# Designing a minibinder against a C-GCAxxG-C-C family protein

Our target is a C-GCAxxG-C-C family protein, with this sequence: MDNISKAVELFERRFVCSQAVLAAFAEQFGITEKQALQIGACFGGGMSKGEVCGACTGALMVLGLKYGQFDENDIDSRTRGHEIAVLFLEEFKKRKGSYICRDLLGCDLGNEEGKKFARANGLFGKICPNMVRAAAEIVSEILENDD

We start from this 94-residue minibinder: SKEEDKKLEKLAEEVEANFDAALQFMREGIASPKPNSKEENDKVLKFLQNIDKASDFYRKKGNKKKHRKFVDLSAEYMKVPQAYFKKQYELALQ

This is the structural model for those sequences.
């Protein structure tokens, strides 16, 4: 199963978007699926406030595992990490119109009225797999282009 | 399987053939002063799912040209459901 299909499958198994994207790429970066799921757990529903889409935060965490600064003296990797994050977000926005959860759904999962509307219409379950797939595809494209 | 491939190829053709009608359906829902039914909202969501299935099918087949085509259709389509469901949400709050 490729990483993109795995991300969607994890989301369909009732993990949140950020868990799904991060855990789908975990193996190639030497972290366990359990660790990736736990790290990603608090970013769903736009960090519970309808803010940045969990598929995007999960993708940014994957990119951080590849490009993120870990050495305090490595300023070039900090700059590269910021550039990669912008590249991802601009491409995601180009494909989906926004990287903000409440924009993507048309309602705000951060309040009860928005949650009720989304539940009644199945918005989370039917829209967010498309977001998860797009985020995983963009991550894969970025990783492949760097090789 | 070859049978599954035929079904997905037909789905992709139907997405292309019905794309403009699907956009128009959403625009009519945005313009309407009354909320659409659950069945009508499900139709909007189903079409998005079908674009996604077509895109993923060609990605897995390694057909980069067709995959890009459906990525672009999804991008064009996706902007309208955001406005559509925002309008349906606003009507529901009235």

Every structure and every effect on binding that I describe is a computational prediction, not a measurement.

## The target surface around Ile127 and Leu104

Let's begin with Leu45Asp. Leu45, on the binder's second helix, rests against the target's Leu123, Lys126 and Ile127. With this replacement on the binder, predicted affinity decreases relative to the running best, which for now is the starting design.

Of those target residues, the aspartate reaches only Lys126. Nearby, binder Asn41 loses its hydrogen bond to target Asn121, and binder Leu48 comes away from target Ile127. A short, charged side chain is probably poor cover for this hydrophobic patch, so we keep the leucine.

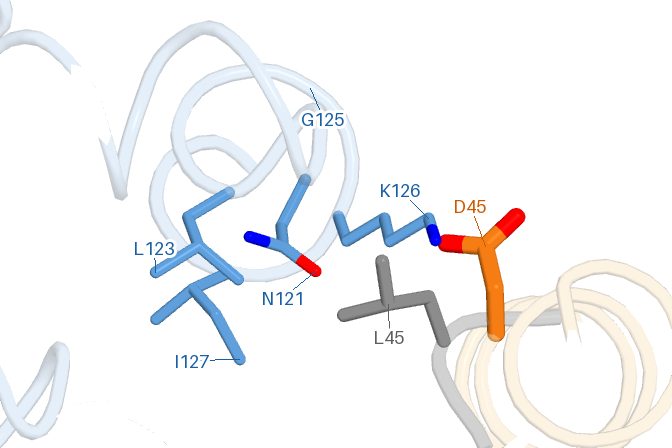
Leu45Asp, with the old side chain in gray, the new one in orange, and target residues including Leu123, Lys126 and Ile127 in blue. Dashes in these pictures mark polar contacts in a single prediction; the text goes by what most predictions agree on, which may be fewer bonds.

Now take Gln82Asp, on the binder's third helix. The glutamine hydrogen-bonds to the backbone of target Lys96 and lies against target Asp103 and Leu104. Computed affinity for the target after this replacement is reduced.

Only the Leu104 contact survives. Aspartate is shorter, and it brings a negative charge toward the target's own Asp103; either could account for the loss.

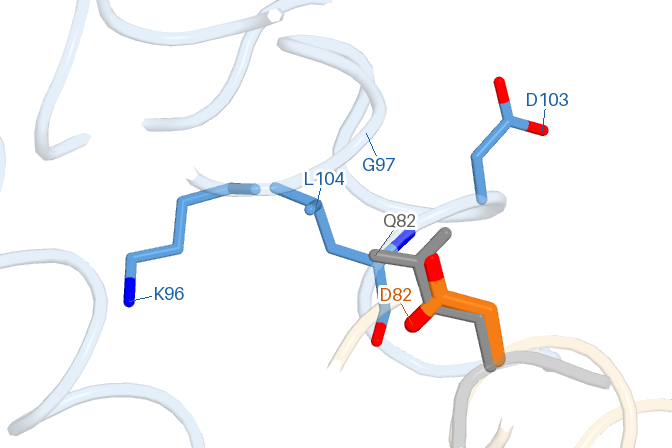
Gln82Asp beside target Lys96, Gly97, Asp103 and Leu104.

Next comes Leu45Glu+Arg59Phe, both on the second helix. Leu45 covers the hydrophobic patch we just met. Arg59 forms salt bridges with target Asp2 and Glu137, hydrogen-bonds to target Ser5 and touches target Ile4. When we evaluate the pair, this binder is predicted to bind far more weakly than the running best.

The variant cannot be placed reliably on the target, so I have no new contacts to describe. Putting charge on a greasy patch while removing salt bridges elsewhere is plausibly costly at both sites, but we cannot divide the blame.

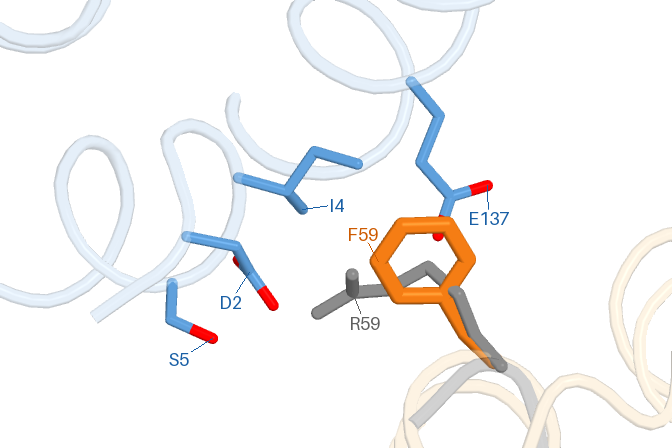
Arg59Phe, with the variant overlaid on the earlier design's pose, near target Asp2, Ile4, Ser5 and Glu137.

What about Gln82Met? Again we replace the binder glutamine that meets the target's Lys96 backbone, Asp103 and Leu104. Due to this replacement, the modelled interaction is reinforced.

Methionine gives up the hydrogen bond, stays against target Asp103 and Leu104, and also reaches target Gly97. Set beside the aspartate result, this suggests that a long, flexible, nonpolar side chain is worth more here than the hydrogen bond. We carry Gln82Met forward in a new running best.

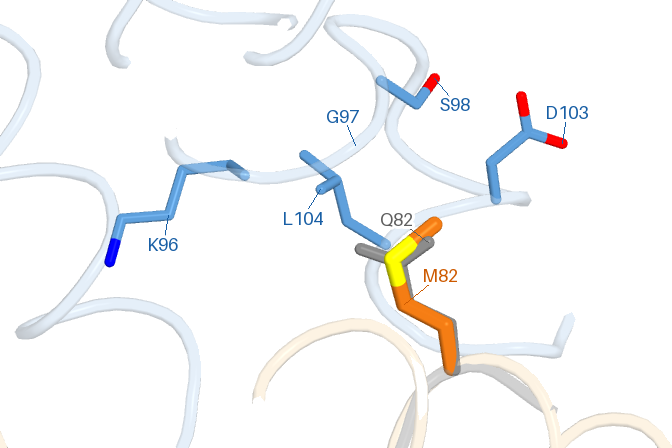
Gln82Met with target Lys96, Gly97, Ser98, Asp103 and Leu104.

## Around the target's Arg95 and Lys96

Earlier along the third helix we have Ser74Asp. The binder's serine makes a hydrogen bond with target Lys96. Our model estimates that this replacement boosts binding.

Aspartate forms a salt bridge with that lysine and adds a hydrogen bond to target Asn130. Its compact carboxylate appears well placed to serve both partners. Asp74 joins Met82 in the running best.

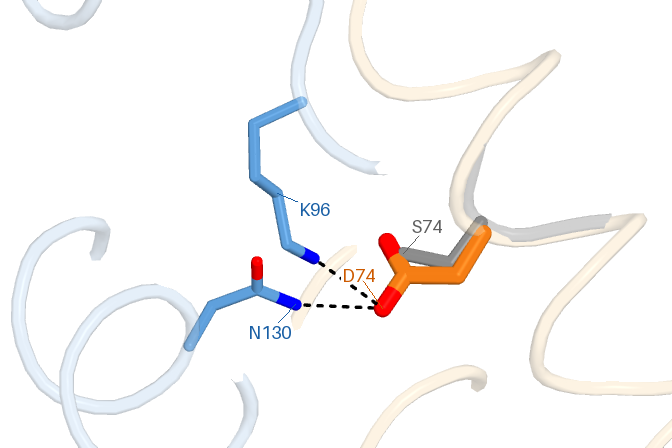
Ser74Asp with target Lys96 and Asn130.

On the same helix, consider Arg68Lys. This binder arginine sits near other positive charges, the target's Lys94 and Arg95. It seems from the prediction that the variant binds about as strongly as the running best.

The lysine makes no lasting contact with the target. Perhaps the repulsion is mild to begin with, leaving little to gain by escaping it. Arg68 stays.

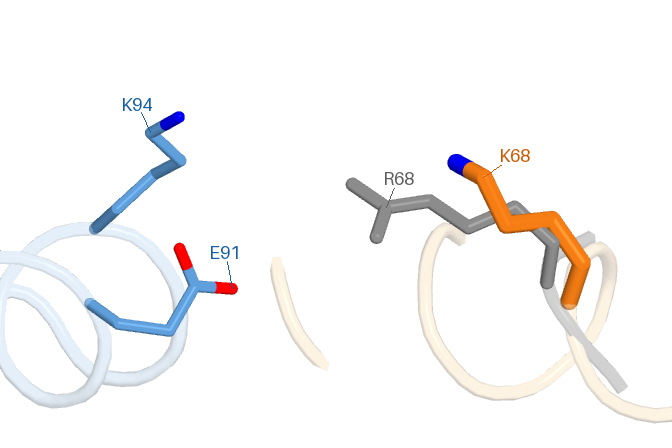
Arg68Lys near target Glu91 and Lys94.

With Leu48His+Asp74Gln we change the second and third helices together. Leu48 touches target Ile127 and Asn130, while Asp74 has its salt bridge to target Lys96 and hydrogen bond to Asn130. With this pair on the binder, expected affinity decreases relative to the running best.

The histidine finds no stable partner, and the glutamine keeps just a hydrogen bond to Lys96. Binder Met78 also loses target Met131, although binder Gln49 and Asp52 pick up contacts. Lost hydrophobic contact and lost charge pairing could both contribute, and neither replacement is kept.

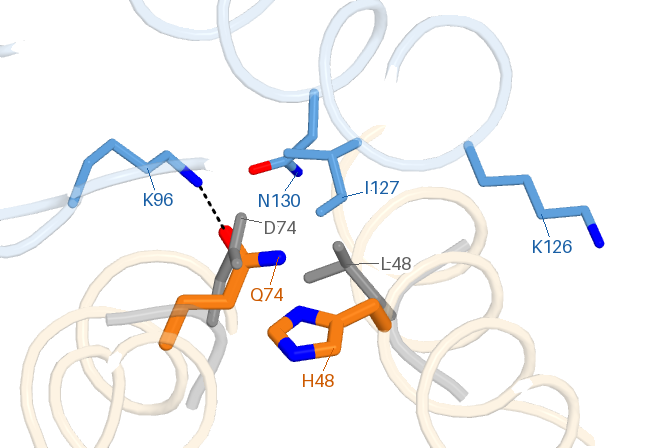
Leu48His+Asp74Gln among target Lys96, Lys126, Ile127 and Asn130.

Then there is Met78Ile. This methionine, midway along the binder's third helix, leans on target Lys96 and Met131. Predicted affinity after the replacement is essentially unchanged.

Isoleucine meets the same partners, though binder Leu48 slips from target Asn130 and binder Met82 from target Asp103. The site apparently accepts either hydrophobic shape, and we stay with methionine.

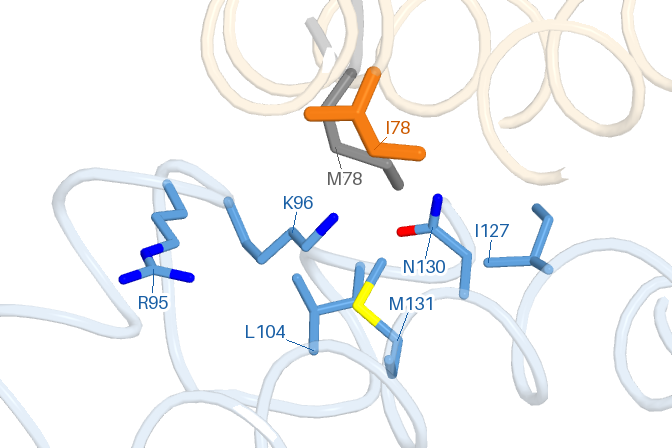
Met78Ile amid target residues including Lys96, Ile127 and Met131.

Our next variant is Ser55Gly+Met82Phe. Ser55, on the binder's second helix, only grazes target Glu137, and Met82 lies against target Asp103 and Leu104. On evaluation, this binder is computed to bind more weakly than the running best.

Phenylalanine keeps those partners, glycine has none, and binder Tyr89 loses a hydrogen bond to target Asn111. Glycine may loosen the helix, or the rigid ring may fit less comfortably than methionine. This variant cannot tell those explanations apart, and we leave both replacements behind.

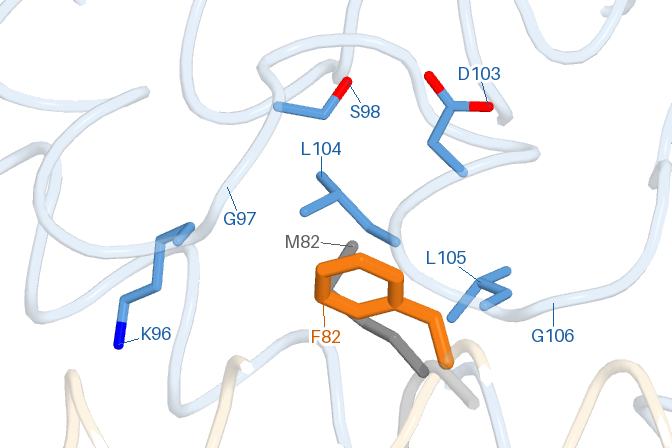
Met82Phe beside target residues including Gly97, Asp103 and Leu104.

Now Ala75Asp, right beside the binder's Asp74. The alanine nestles against target Arg95. Due to this replacement, the predicted interaction is undermined.

Yet the aspartate still touches Arg95, and forms salt bridges with both it and target Lys96. Binder Met78 and Lys79 gain contacts too. Farther away, however, binder Arg59 loses its hold on target Glu137, salt bridge included. My reading is that the binder shifts, trading a valuable interaction for less useful ones. Alanine stays.

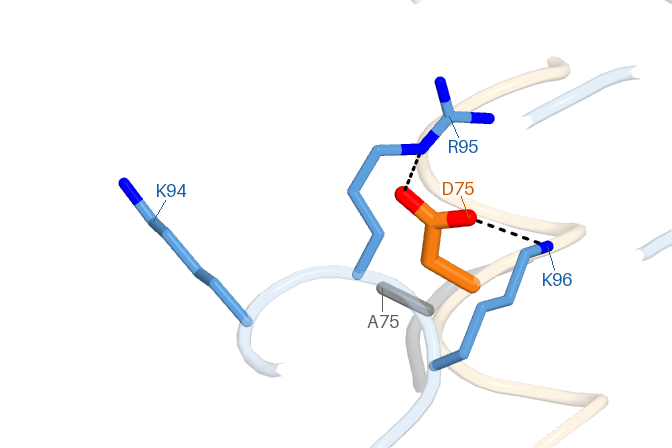
Ala75Asp facing target Lys94, Arg95 and Lys96.

## The target's Phe117 patch and Asn130 helix

Toward the end of the third helix, we come to Tyr89Phe. The binder's tyrosine lies against target Cys107, Glu113, Gly114 and Phe117, and hydrogen-bonds to target Asn111 and the Gly114 backbone. Our model estimates that the replacement leaves binding about the same.

Phenylalanine keeps the ring's contacts without the hydrogen bonds, and binder Lys86 drifts from target Gly106. So the ring probably matters more than the hydroxyl. The running best retains tyrosine.

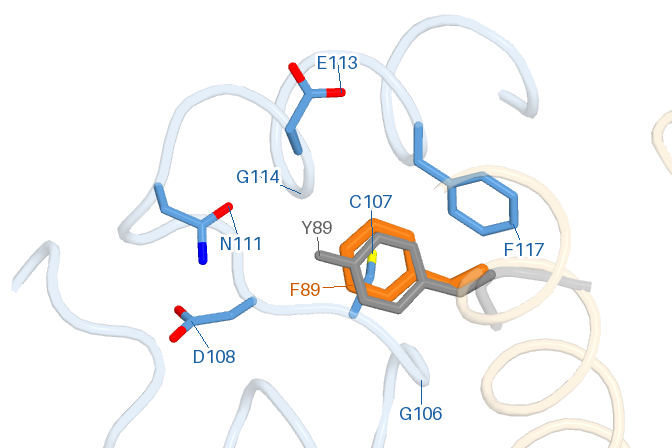
Tyr89Phe among target residues including Cys107, Asn111, Glu113, Gly114 and Phe117.

We return to binder position 74 for Asp74Leu. The aspartate, remember, pairs with target Lys96 and hydrogen-bonds to target Asn130. In the prediction, this variant seems to bind far less strongly than the running best.

Leucine merely brushes the target's Arg95, Lys96 and Asn130. It branches much as aspartate does but offers neither charge nor hydrogen bonding, which suggests that this spot depends on polar chemistry.

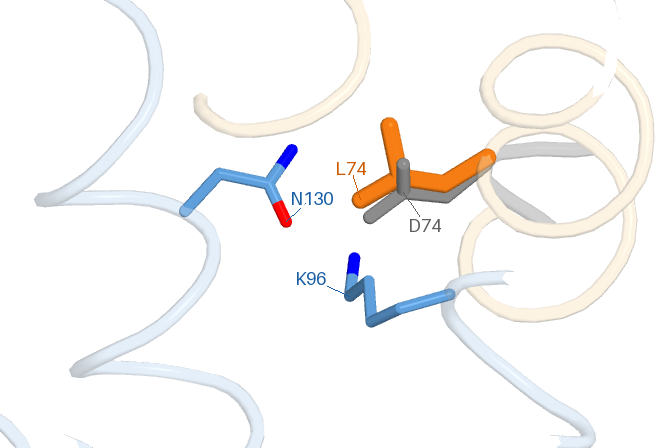
Asp74Leu next to target Lys96 and Asn130.

Over on the second helix is Asp52Glu. The binder's aspartate sits against target Arg133 and forms a salt bridge with it. With glutamate on the binder, modelled affinity decreases relative to the running best.

The salt bridge persists, and a contact with target Asn130 is added, so the contacts don't explain the result. Possibly the longer side chain costs more to hold in place. We keep Asp52.

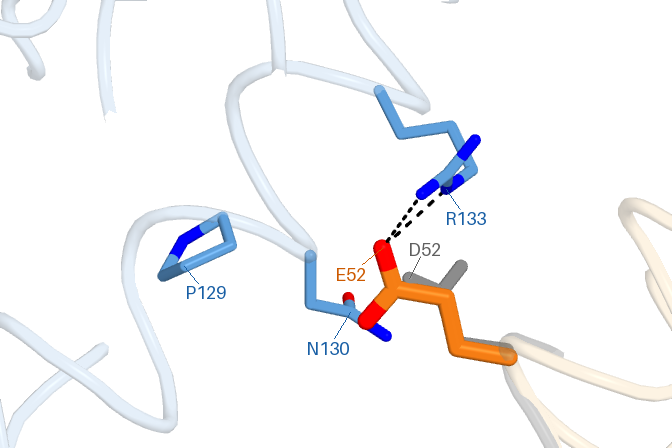
Asp52Glu with target Pro129, Asn130 and Arg133.

And Asp74His? Once more we exchange the binder aspartate that links target Lys96 and Asn130. Expected affinity after this replacement is greatly reduced.

Histidine touches both residues and even hydrogen-bonds to Lys96, but the salt bridge and the hydrogen bond to Asn130 are gone. Designs with serine, glutamine, leucine or histidine here all trail their aspartate counterparts, although glutamine comes with another replacement. The likeliest common thread is the missing carboxylate, and Asp74 stays.

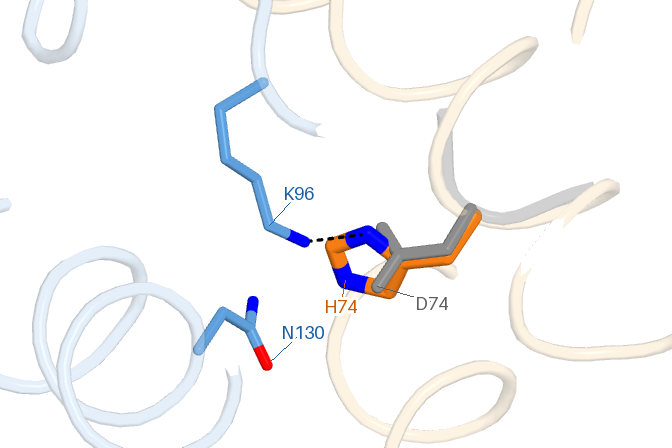
Asp74His alongside target Lys96 and Asn130.

## Across the target's Glu137, Ile127, Arg133 and Phe117

Here is another pair, Ser55Lys+Pro81Leu. Binder Ser55 makes only glancing contact with target Glu137, and Pro81, within the third helix, has no consistent target partner. Once evaluated, this binder is predicted to bind more strongly than the running best.

The new leucine reaches target Ile127, while the new lysine ends up near the like charge of target Lys96. Binder Arg59 is no longer close to the positive target Arg133, and binder Lys86 loses target Gly106. Leucine could help by adding hydrophobic contact and by replacing a proline, which tends to disrupt helices. But neither replacement is tested alone, so the credit belongs to the pair, and both go forward.

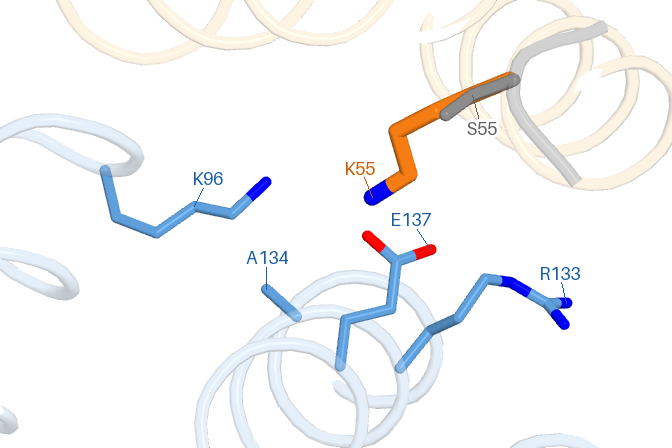
Ser55Lys near target Lys96, Arg133, Ala134 and Glu137.

On that background comes Phe85Tyr+Leu93Ile, in the third helix. Binder Phe85 rests on target Phe117 and Leu123, and binder Leu93 on target Glu113. Under these replacements, the computed strength of the interaction is essentially undisturbed.

Both new side chains keep the old partners, which may be why so little changes. Elsewhere, binder Asn41 moves its hydrogen bond to the backbone of target Asn121. Target Lys126 loses both a salt bridge with binder Asp42 and a like-charged neighbor, binder Lys38. The pair is not adopted.

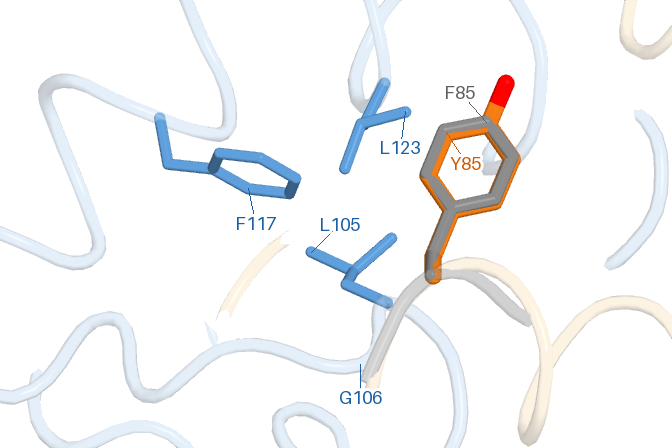
Phe85Tyr with target Leu105, Gly106, Phe117 and Leu123.

Asp52Glu now appears on the updated running best, where the binder's aspartate touches target Asn130 as well as pairing with target Arg133. Our model estimates that the replacement diminishes binding.

Glutamate preserves those contacts and adds a hydrogen bond to Asn130, so again they offer no explanation. The same result on two backgrounds suggests that the shorter acid suits this spacing better.

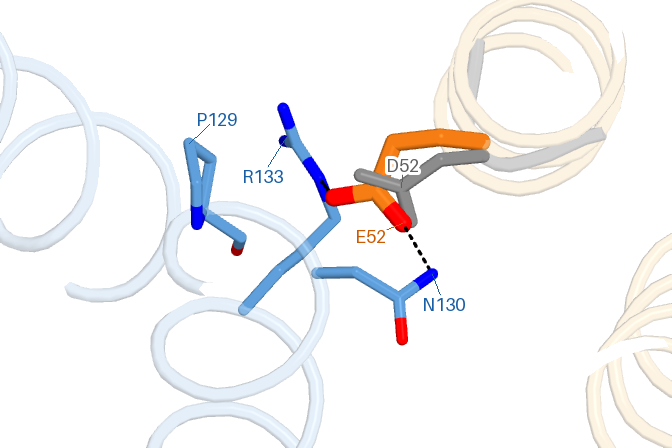
Asp52Glu beside target Pro129, Asn130 and Arg133.

We also have Phe85Tyr by itself, changing the binder ring that meets target Phe117 and Leu123. It seems, as modelled, that this variant binds about as strongly as the running best.

Tyrosine holds the same partners, and the shifts around target Asn121 and Lys126 recur, so they do not require Leu93Ile. The hydroxyl appears to be tolerated without adding anything, and Phe85 stays.

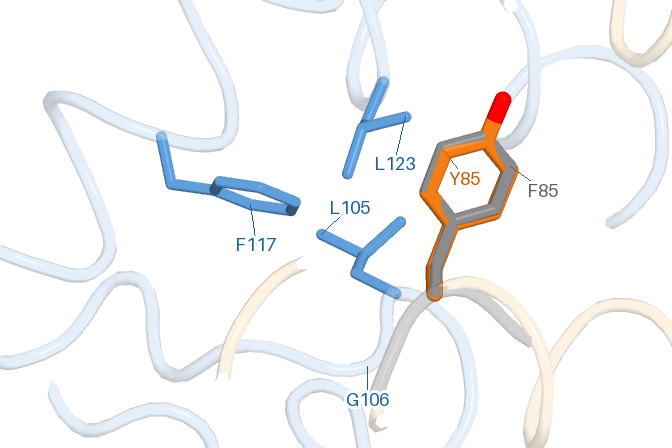
Phe85Tyr near target Leu105, Gly106, Phe117 and Leu123.

## The interface as a whole

The best design overall carries Ser55Lys+Ser74Asp+Pro81Leu+Gln82Met. It is predicted to bind far better than the starting design, with a confidently modelled interface.

Here is its sequence: SKEEDKKLEKLAEEVEANFDAALQFMREGIASPKPNSKEENDKVLKFLQNIDKAKDFYRKKGNKKKHRKFVDLDAEYMKVLMAYFKKQYELALQ

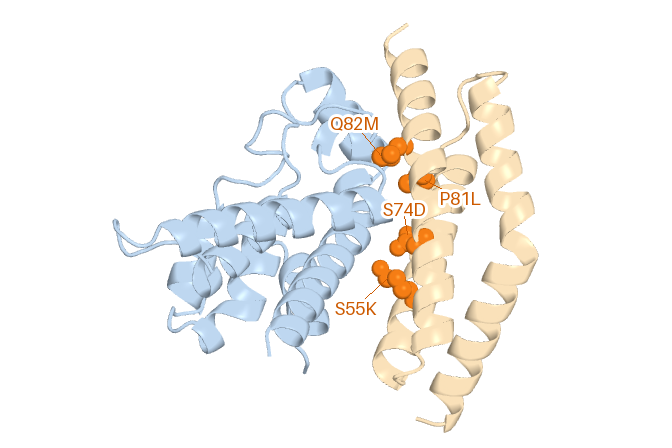
The whole final complex, with the target in pale blue, the binder in pale orange, and the side chains that differ from the start as orange spheres.

So what does this target want? The clearest preference in the predictions is for aspartate at binder position 74, facing target Lys96 and Asn130. They also favor aspartate over glutamate at binder position 52, opposite target Arg133. Binder Arg59 looks worth preserving for target Asp2 and Glu137, though that evidence is indirect.

Alongside those charges, the predictions favor nonpolar cover: binder Leu45 over target Leu123 and Ile127, and a flexible methionine at binder position 82 against target Leu104. Binder Leu48 and Leu81 also meet Ile127, but their support comes from paired replacements, with Leu81 favored together with Lys55. There is some freedom elsewhere on the binder. Position 78 takes methionine or isoleucine, and positions 85 and 89 take phenylalanine or tyrosine against target Phe117.

What the predictions disfavor on the binder is an acid at position 45, aspartate at 82, and loss of the carboxylate at 74. They also favor leaving alanine at 75 over adding an aspartate there, even with the target's Arg95 and Lys96 within reach for salt bridges.